The target is a VapC45 PIN like domain-containing protein.

Target sequence: MSLEPQPDPVFFLDRTVATPRVQAALREQQTAFVSHADLFRPETPDTEWLPAVAARGLCVLTQERRIRYNPLEQQALLASGAGTFIIVAKGLTSAELAACVVRALPRLHRFASRTPRPFLAKVYVDGSVQLLSSPS

Starting minibinder: QDEAVWRLLELLQAARKQGEPGERELERFVRRQGRRDPEVRHLAAVAVDQFGIKSERLRRLVRRFARQ

Structure prediction before any mutation:
């Protein structure tokens, strides 16, 4: 039985994932997104853009894997109110990154629909998604 | 200027939820603000490309701005 679907989230691609191949792949998948360059000057710091995108309900997609090991950065992401997906695979070419994102899309949508914001979640190379942190 | 870009993003998200009524509001805003705000013109072009907005009036407006 089908309920009225909520629109899928609009993804915000930070500069680590906003490669031309990732953007092209998302267009081919008809996935709504904007990039950091679409909304901000290159020098705009995380402390400024993160609360702004969180306030508009955008889901952040990033390849900043160091976030997994930095509790202050994790706390700042959660405090922003954002839902954030961190791609944790190492050494991906641009084509492999795009393929990973495409593989993950159904799980990203499902995770975002079921998980109250804020959250931090890891995205693995096979496209699987695992919660890393949330407030509680 | 920054306020117009954020207002445009709100209208884009509303258009995705509401369809045609939201698309008309979006088109009015872009028509009004796009004449003098290059960032509104840019994000409107992104919207027809990246948000699945199907409004023909908005597409024509974006094409007109792109020729200038």

All structures and binding changes described here are computed by a model rather than measured.

## Design 1: Gln13→Asp and Gln50→Ile

If Gln13→Asp and Gln50→Ile are engineered into the starting binder, our first template, the target is predicted to find it a looser partner. In the template, Gln13 on helix 1 hydrogen bonds to the backbone of target Arg56. Gln50, on helix 3, lies against target Arg27 and Phe33, hydrogen bonding to the former and to the backbone of the latter. Neither new side chain can donate a hydrogen bond, but the variant cannot be placed reliably, so the loss cannot be assigned to either. Both are dropped.

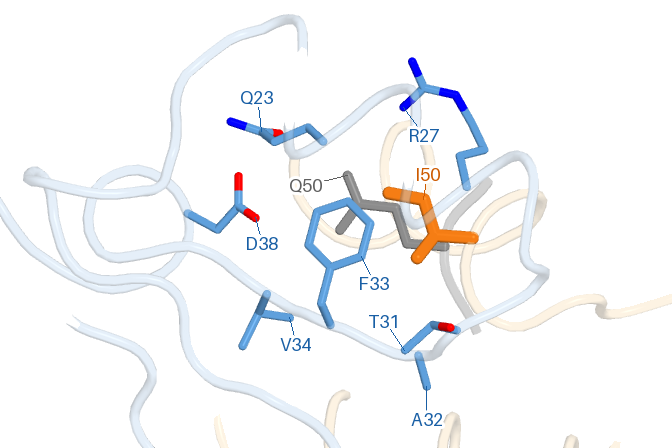
Gln50→Ile, with the old side chain in gray, the new one in orange, and target residues including Arg27 and Phe33 in blue. Only one of the repeated predictions is pictured each time, with dashes for its possible hydrogen bonds; the text follows the consensus of the predictions, so the two can differ.

## Design 2: Val5→Tyr and Asp49→Glu

With Val5→Tyr and Asp49→Glu, the computed affinity for the target falls. The binder's Val5, early in helix 1, only grazes target Leu39, while Asp49 on helix 3 forms a salt bridge with target Arg27. Tyrosine adds considerable bulk, and glutamate carries the same charge one methylene farther out. Either might fit poorly, though the modelled complex is too uncertain to tell. The template stands.

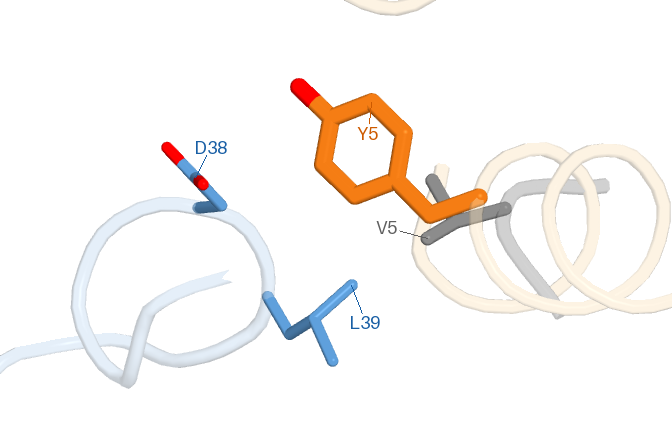
Val5→Tyr beside target Asp38 and Leu39.

## Design 3: Arg16→Phe and Asp49→Arg

Relative to the template, Arg16→Phe with Asp49→Arg weakens the predicted association. Arg16, on binder helix 1, hydrogen bonds to the backbone of target Asp8 and rests on the target's loop residues Val10 and Ala32. A phenyl ring cannot make that bond, and arginine at 49 would present a positive charge to target Arg27. Both are plausible costs, although no dependable binding mode emerges to confirm them. Neither substitution is kept.

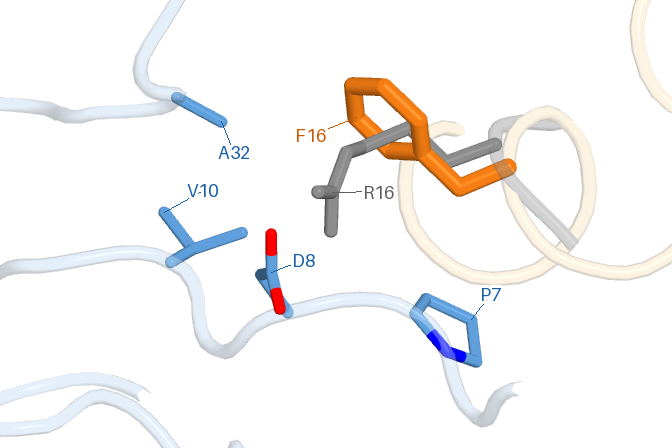
Arg16→Phe, with the variant laid onto the template's pose, near target Pro7, Asp8, Val10 and Ala32.

## Design 4: Arg16→Ile and Asp49→Glu

With Arg16→Ile and Asp49→Glu, the modelled complex seems more loosely bound. Isoleucine is greasy enough for target Val10 and Ala32, but it lacks arginine's reach and has no donor for the backbone of target Asp8. The binder's placement is again uncertain, and the lengthened acid at 49 could share the blame. The template is unchanged.

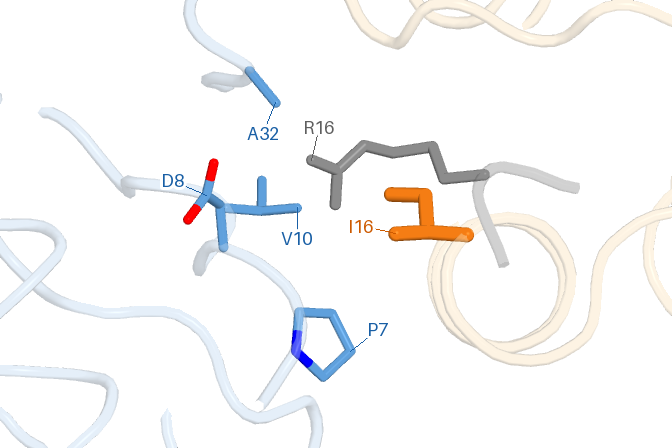
Arg16→Ile with target Pro7, Asp8, Val10 and Ala32.

## Design 5: Glu10→Pro and Asp49→Met

For Glu10→Pro with Asp49→Met, the predicted outcome is a loss of affinity. The binder's Glu10 only brushes target Arg56, but it sits within helix 1, where proline removes a backbone hydrogen bond and may introduce a kink. Methionine at 49 has no charge to pair with target Arg27. Without a trustworthy structure, these remain chemical inferences. Both substitutions are set aside.

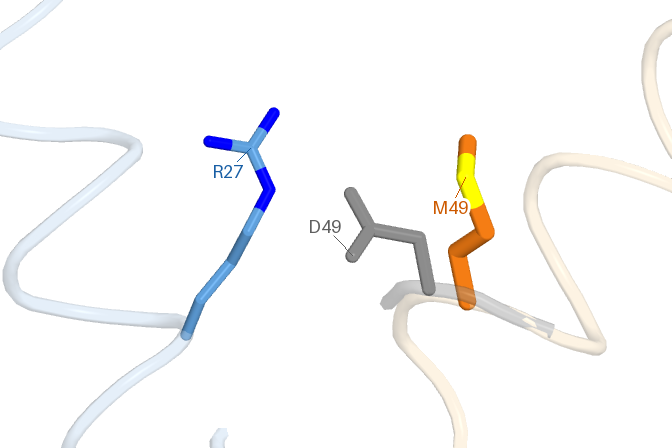
Asp49→Met beside target Arg27.

## Design 6: Val46→Arg

If Val46→Arg is built into the template, the target is expected to find it a far tighter partner. Valine on binder helix 3 offers only a small hydrocarbon surface to Asp38, an acid on a target helix. Arginine forms a salt bridge with it, and that charge pairing probably drives the gain.

The neighbors adjust as well. Binder Leu43 shifts from target Leu39 to Asp38, and binder Gln50 lets go of target Arg27. This design becomes the template.

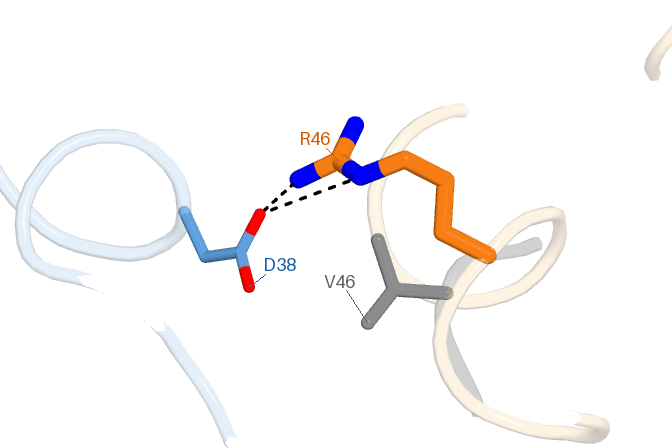
Val46→Arg beside target Asp38.

## Design 7: Arg24→Ala and Arg46→Val

With Arg24→Ala and Arg46→Val, predicted affinity falls sharply. Position 24, on binder helix 2, makes no lasting contact with the target as either residue. Valine at 46 gives up the salt bridge and merely skims target Phe33 and Asp38. Binder Gln50 returns to target Arg27, while binder Leu43 leaves target Asp38. Since this largely reverses the previous step, the missing salt bridge is the likeliest cause. The template keeps both arginines.

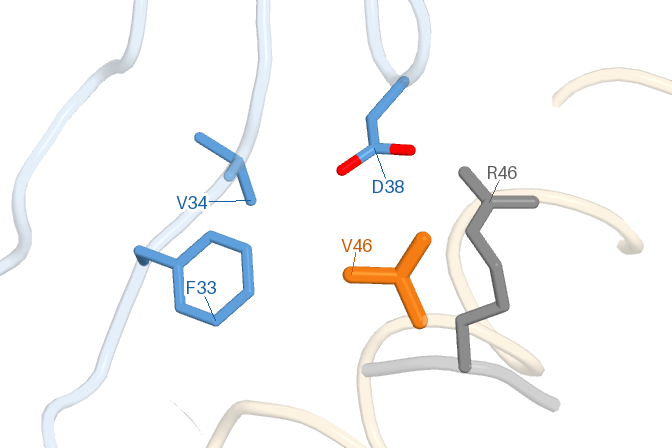
Arg46→Val with target Phe33, Val34 and Asp38.

## Design 8: Gln13→Leu and Gln50→Arg

Relative to the template, Gln13→Leu with Gln50→Arg strengthens the modelled association. Leucine at 13 trades the hydrogen bond to the target backbone for packing against target Val10, Arg56 and Leu58, a patch rich in aliphatic carbon. Arginine at 50 preserves glutamine's packing and backbone hydrogen bond at target Phe33, and turns a hydrogen bond with target Asp38 into a salt bridge.

Along binder helix 1, Glu10 gains a salt bridge with target Arg56, and Leu9 moves from that arginine to target Leu39. Either substitution could account for the gain, and both enter the template.

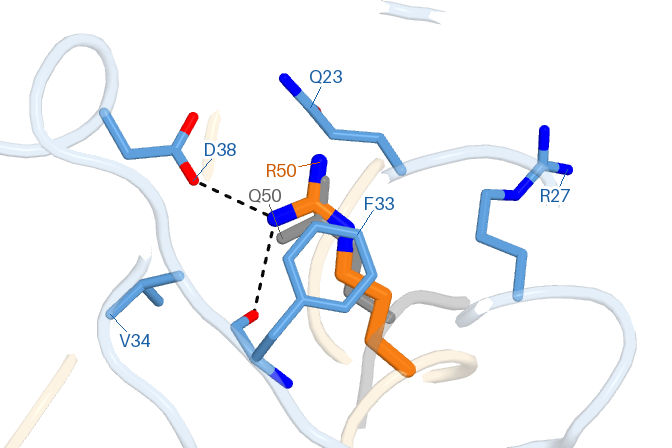
Gln50→Arg among target residues including Arg27, Phe33 and Asp38.

## Design 9: Phe51→Leu

With Phe51→Leu, the predicted complex seems more loosely bound. The ring of Phe51, on binder helix 3, covers a hydrophobic surface made of target Val10, Ala32 and Val34. Leucine makes only glancing contact with target Val10, Ala32 and Phe33, and binder Arg16 also slips off target Ala32. Hydrophobicity alone appears insufficient here, probably because these small target side chains need a broad partner. Phe51 stays.

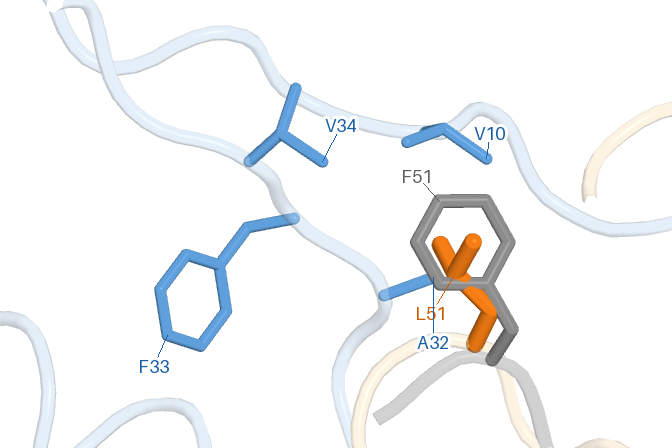
Phe51→Leu with target Val10, Ala32, Phe33 and Val34.

## Design 10: Glu10→Asp and Arg46→Val

For Glu10→Asp with Arg46→Val, the prediction is a loss of affinity. The shorter acid at binder position 10 still forms its salt bridge with target Arg56, whereas valine at 46 hardly reaches target Asp38. Binder Leu43 loses that aspartate too, and binder Arg50 ends up near the positive charge of target Arg27, although binder Leu9 regains target Arg56. The contacts point mainly to position 46, and neither substitution is retained.

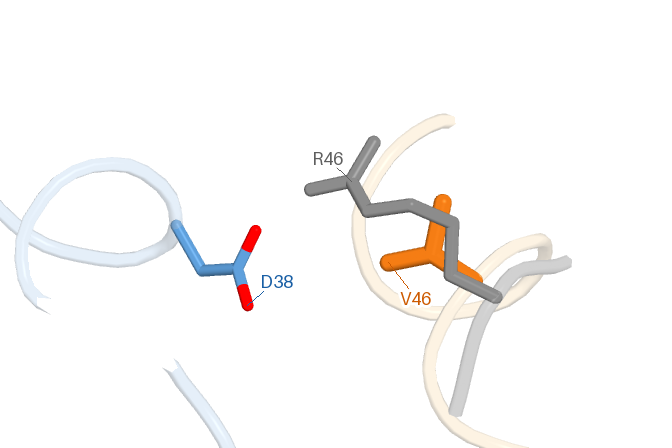
Arg46→Val beside target Asp38.

## Design 11: Phe51→Ala

If Phe51→Ala is introduced, the target is predicted to find the binder a much looser partner. Only a methyl group remains in place of the ring that spans target Val10, Ala32 and Val34, and the model no longer settles on a convincing complex. The order of phenylalanine, then leucine, then alanine suggests that filling this space anchors the interface. The template keeps its ring.

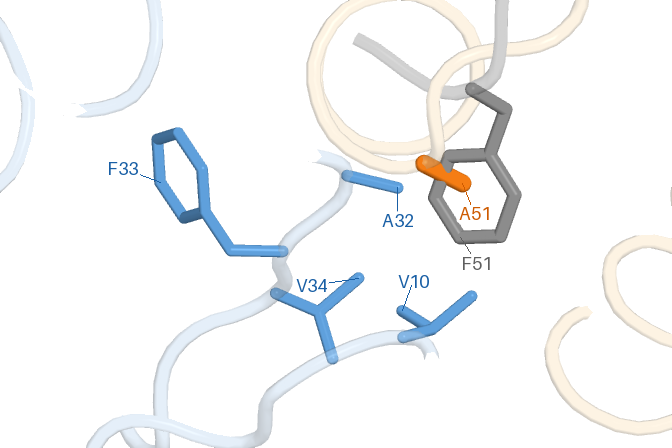
Phe51→Ala with target Val10, Ala32, Phe33 and Val34.

## Design 12: Arg16→Glu and Lys17→Ala

With Arg16→Glu and Lys17→Ala, computed affinity drops steeply. In the template, Lys17 just brushes target Pro7, while Arg16 holds the backbone of target Asp8 and lies on target Val10 and Ala32. Glutamate cannot donate that hydrogen bond and would bring negative charge toward an aspartate. That makes position 16 the stronger suspect, but the substitutions come together and the variant's placement is unreliable. Both are discarded.

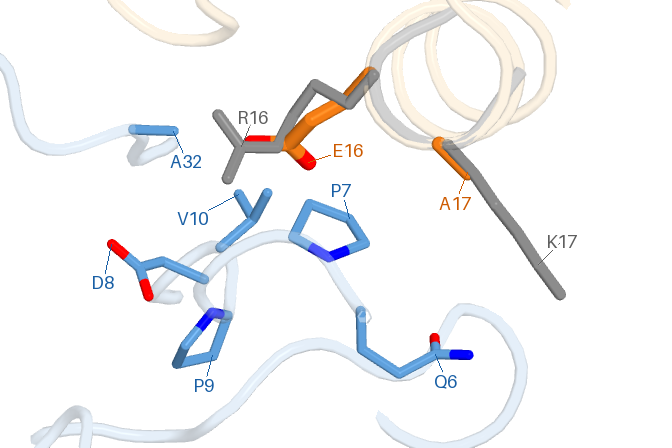
Arg16→Glu and Lys17→Ala, with the variant laid onto the template's pose, near target residues including Pro7, Asp8 and Val10.

## Design 13: Lys17→Arg and Arg50→Ile

Compared with the template, Lys17→Arg with Arg50→Ile strengthens the predicted association. Binder residue 17 only grazes target Pro7 in either form. At 50, isoleucine gives up the salt bridge with target Asp38 and the hydrogen bond to the backbone of target Phe33, and instead nestles against target Arg27, Thr31, Ala32 and Phe33. A compact, branched hydrocarbon seems to suit this surface, though its contribution is not isolated.

Binder Asp49 gains a hydrogen bond to target Gln30. The design also tolerates binder Arg16 leaving target Ala32 and binder Arg46 approaching the like-charged target Arg27. Both substitutions join the template. Ile50 also appears in design 1, so the loss there may reflect Asp13 or the different background.

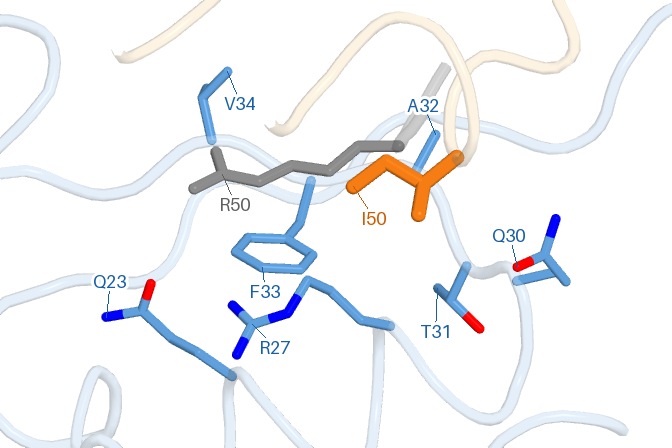
Arg50→Ile among target residues including Arg27, Thr31, Ala32 and Phe33.

## Design 14: Leu13→His

With Leu13→His, the modelled complex seems far more loosely bound. The template's leucine fits against target Val10, Arg56 and Leu58, whereas the histidine variant yields no credible docked arrangement. A flat, polar imidazole is presumably a poor match for this largely aliphatic patch and costly to remove from water. Leu13 is retained.

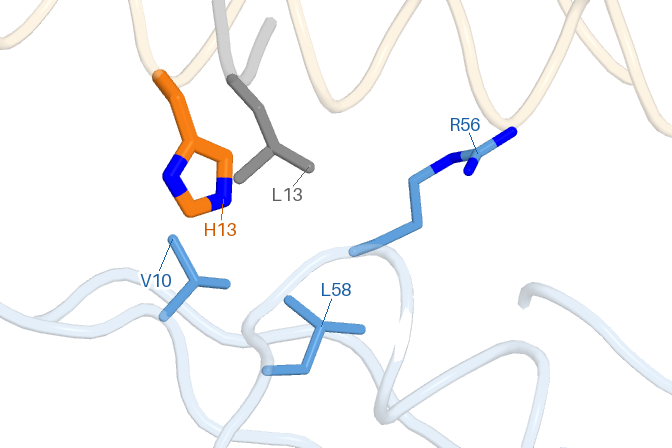
Leu13→His with target Val10, Arg56 and Leu58.

## Design 15: Arg16→Leu and Ile50→Arg

For Arg16→Leu with Ile50→Arg, the predicted outcome is a large loss of affinity. The template's Arg16 lies along target Pro7 and Val10 and bonds to the Asp8 backbone, while leucine only skims target Val10 and Ala32.

Arginine at 50 remains well connected. It sits against target Arg27 and Phe33, hydrogen bonds to target Gln23, pairs its backbone with that of target Ala32, and forms a salt bridge with target Asp38. Binder Arg46 moves clear of target Arg27, but binder Asp49 loses target Gln30. The new polar contacts apparently cannot repay what is lost, and the template stands.

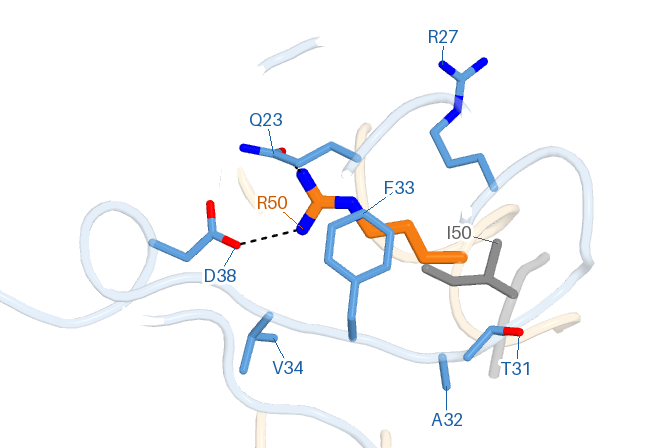
Ile50→Arg among target residues including Gln23, Arg27, Ala32, Phe33 and Asp38.

## Design 16: Arg16→Pro and Ile50→Arg

If Arg16→Pro and Ile50→Arg are made together, the target is expected to find the binder a looser partner. Proline at 16 has no persistent contact with the target. Binder Arg50 makes the same contacts as in the previous design, with the same changes at Arg46 and Asp49, and binder Phe51 picks up target Phe33. That extra packing might soften the loss, but the contacts do not clearly explain why a helix-breaking proline costs less than leucine. Neither substitution is carried forward.

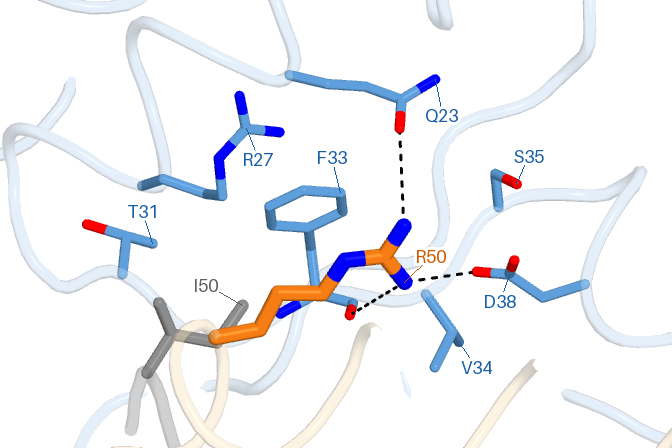
Ile50→Arg with target residues including Gln23, Arg27, Phe33 and Asp38.

## Design 17: Arg17→Lys and Arg46→Leu

With Arg17→Lys and Arg46→Leu, the binder's predicted affinity falls. Lysine at 17 stays peripheral, lightly touching target Gln6 and Pro7. Leucine at 46 replaces the charge repulsion near target Arg27 with packing and a backbone hydrogen bond to that residue, but forfeits the salt bridge with target Asp38. The bridge seems to be worth more than that relief, so the template keeps both arginines.

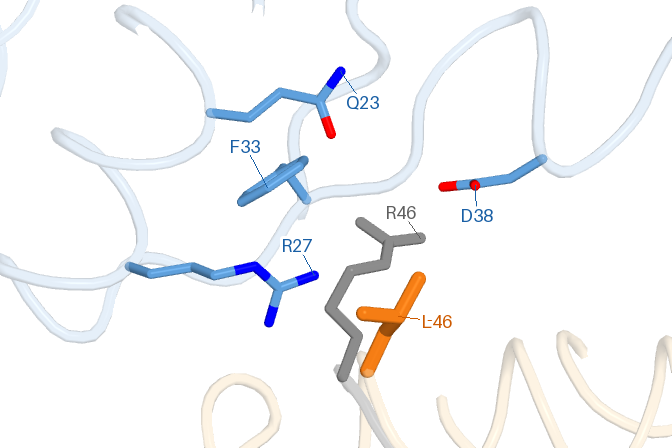
Arg46→Leu with target Gln23, Arg27, Phe33 and Asp38.

## Design 18: Gln1→Leu and Ile50→Gln

Relative to the template, Gln1→Leu with Ile50→Gln greatly weakens the computed association. Gln1, in the binder's N-terminal loop, rests on target Phe40, whereas leucine only brushes target Leu39. Glutamine at 50 stays against target Arg27 and Phe33 and makes a main-chain hydrogen bond with target Ala32, but loses isoleucine's packing on target Thr31 and Ala32. Binder Leu13 also parts from target Arg56, and binder Asp49 from target Gln30. Reduced packing at either substituted site could contribute, and neither change is kept.

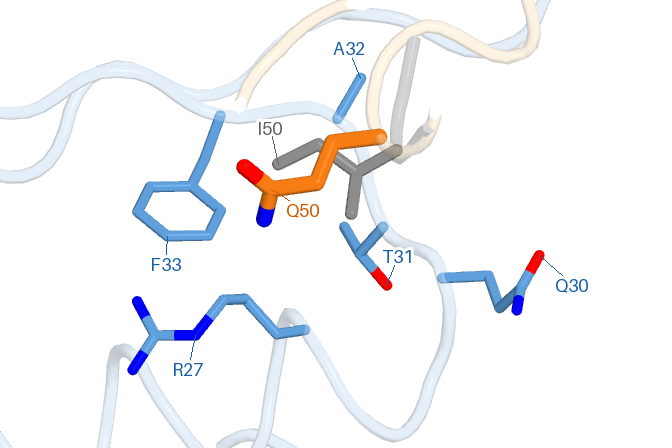
Ile50→Gln with target Arg27, Gln30, Thr31, Ala32 and Phe33.

## What the predictions favor

The best of the series is design 13, which is predicted to bind far more tightly than the start, with a confidently modelled interface. It carries Gln13→Leu, Lys17→Arg, Val46→Arg and Gln50→Ile.

Final sequence: QDEAVWRLLELLLAARRQGEPGERELERFVRRQGRRDPEVRHLAARAVDIFGIKSERLRRLVRRFARQ

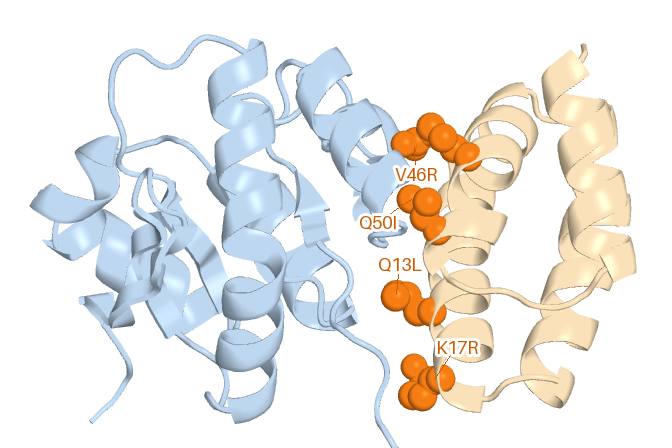
The final complex, with the target in pale blue, the binder in pale orange, and side chains that differ from the start as orange spheres.

The predictions favor a binder that presents hydrophobic side chains from helices 1 and 3, with complementary charges around them. The clearest evidence comes from single substitutions. Binder position 51 wants a large aromatic ring over target Val10, Ala32 and Val34. Position 13 prefers an aliphatic leucine against target Val10, Arg56 and Leu58, and position 46 an arginine that pairs with target Asp38.

Paired substitutions support, less directly, isoleucine at binder position 50 against target Arg27 and Thr31 to Phe33, and arginine at 16 reaching the backbone of target Asp8. Binder Glu10 pairs with target Arg56, and binder Asp49 bonds to target Gln30, though neither is tested alone. Binder Gln1, Trp6, Leu9 and Leu43 add packing around target Asp38 to Phe40, with the tryptophan also covering target Ala52 and Arg56. Their individual worth is unknown.

The predictions disfavor shrinking binder residue 51, putting histidine at 13, or replacing Arg46 with valine or leucine. Every design that replaces Arg16 or Asp49, or puts proline in helix 1, is also predicted to bind more weakly, although always alongside another substitution.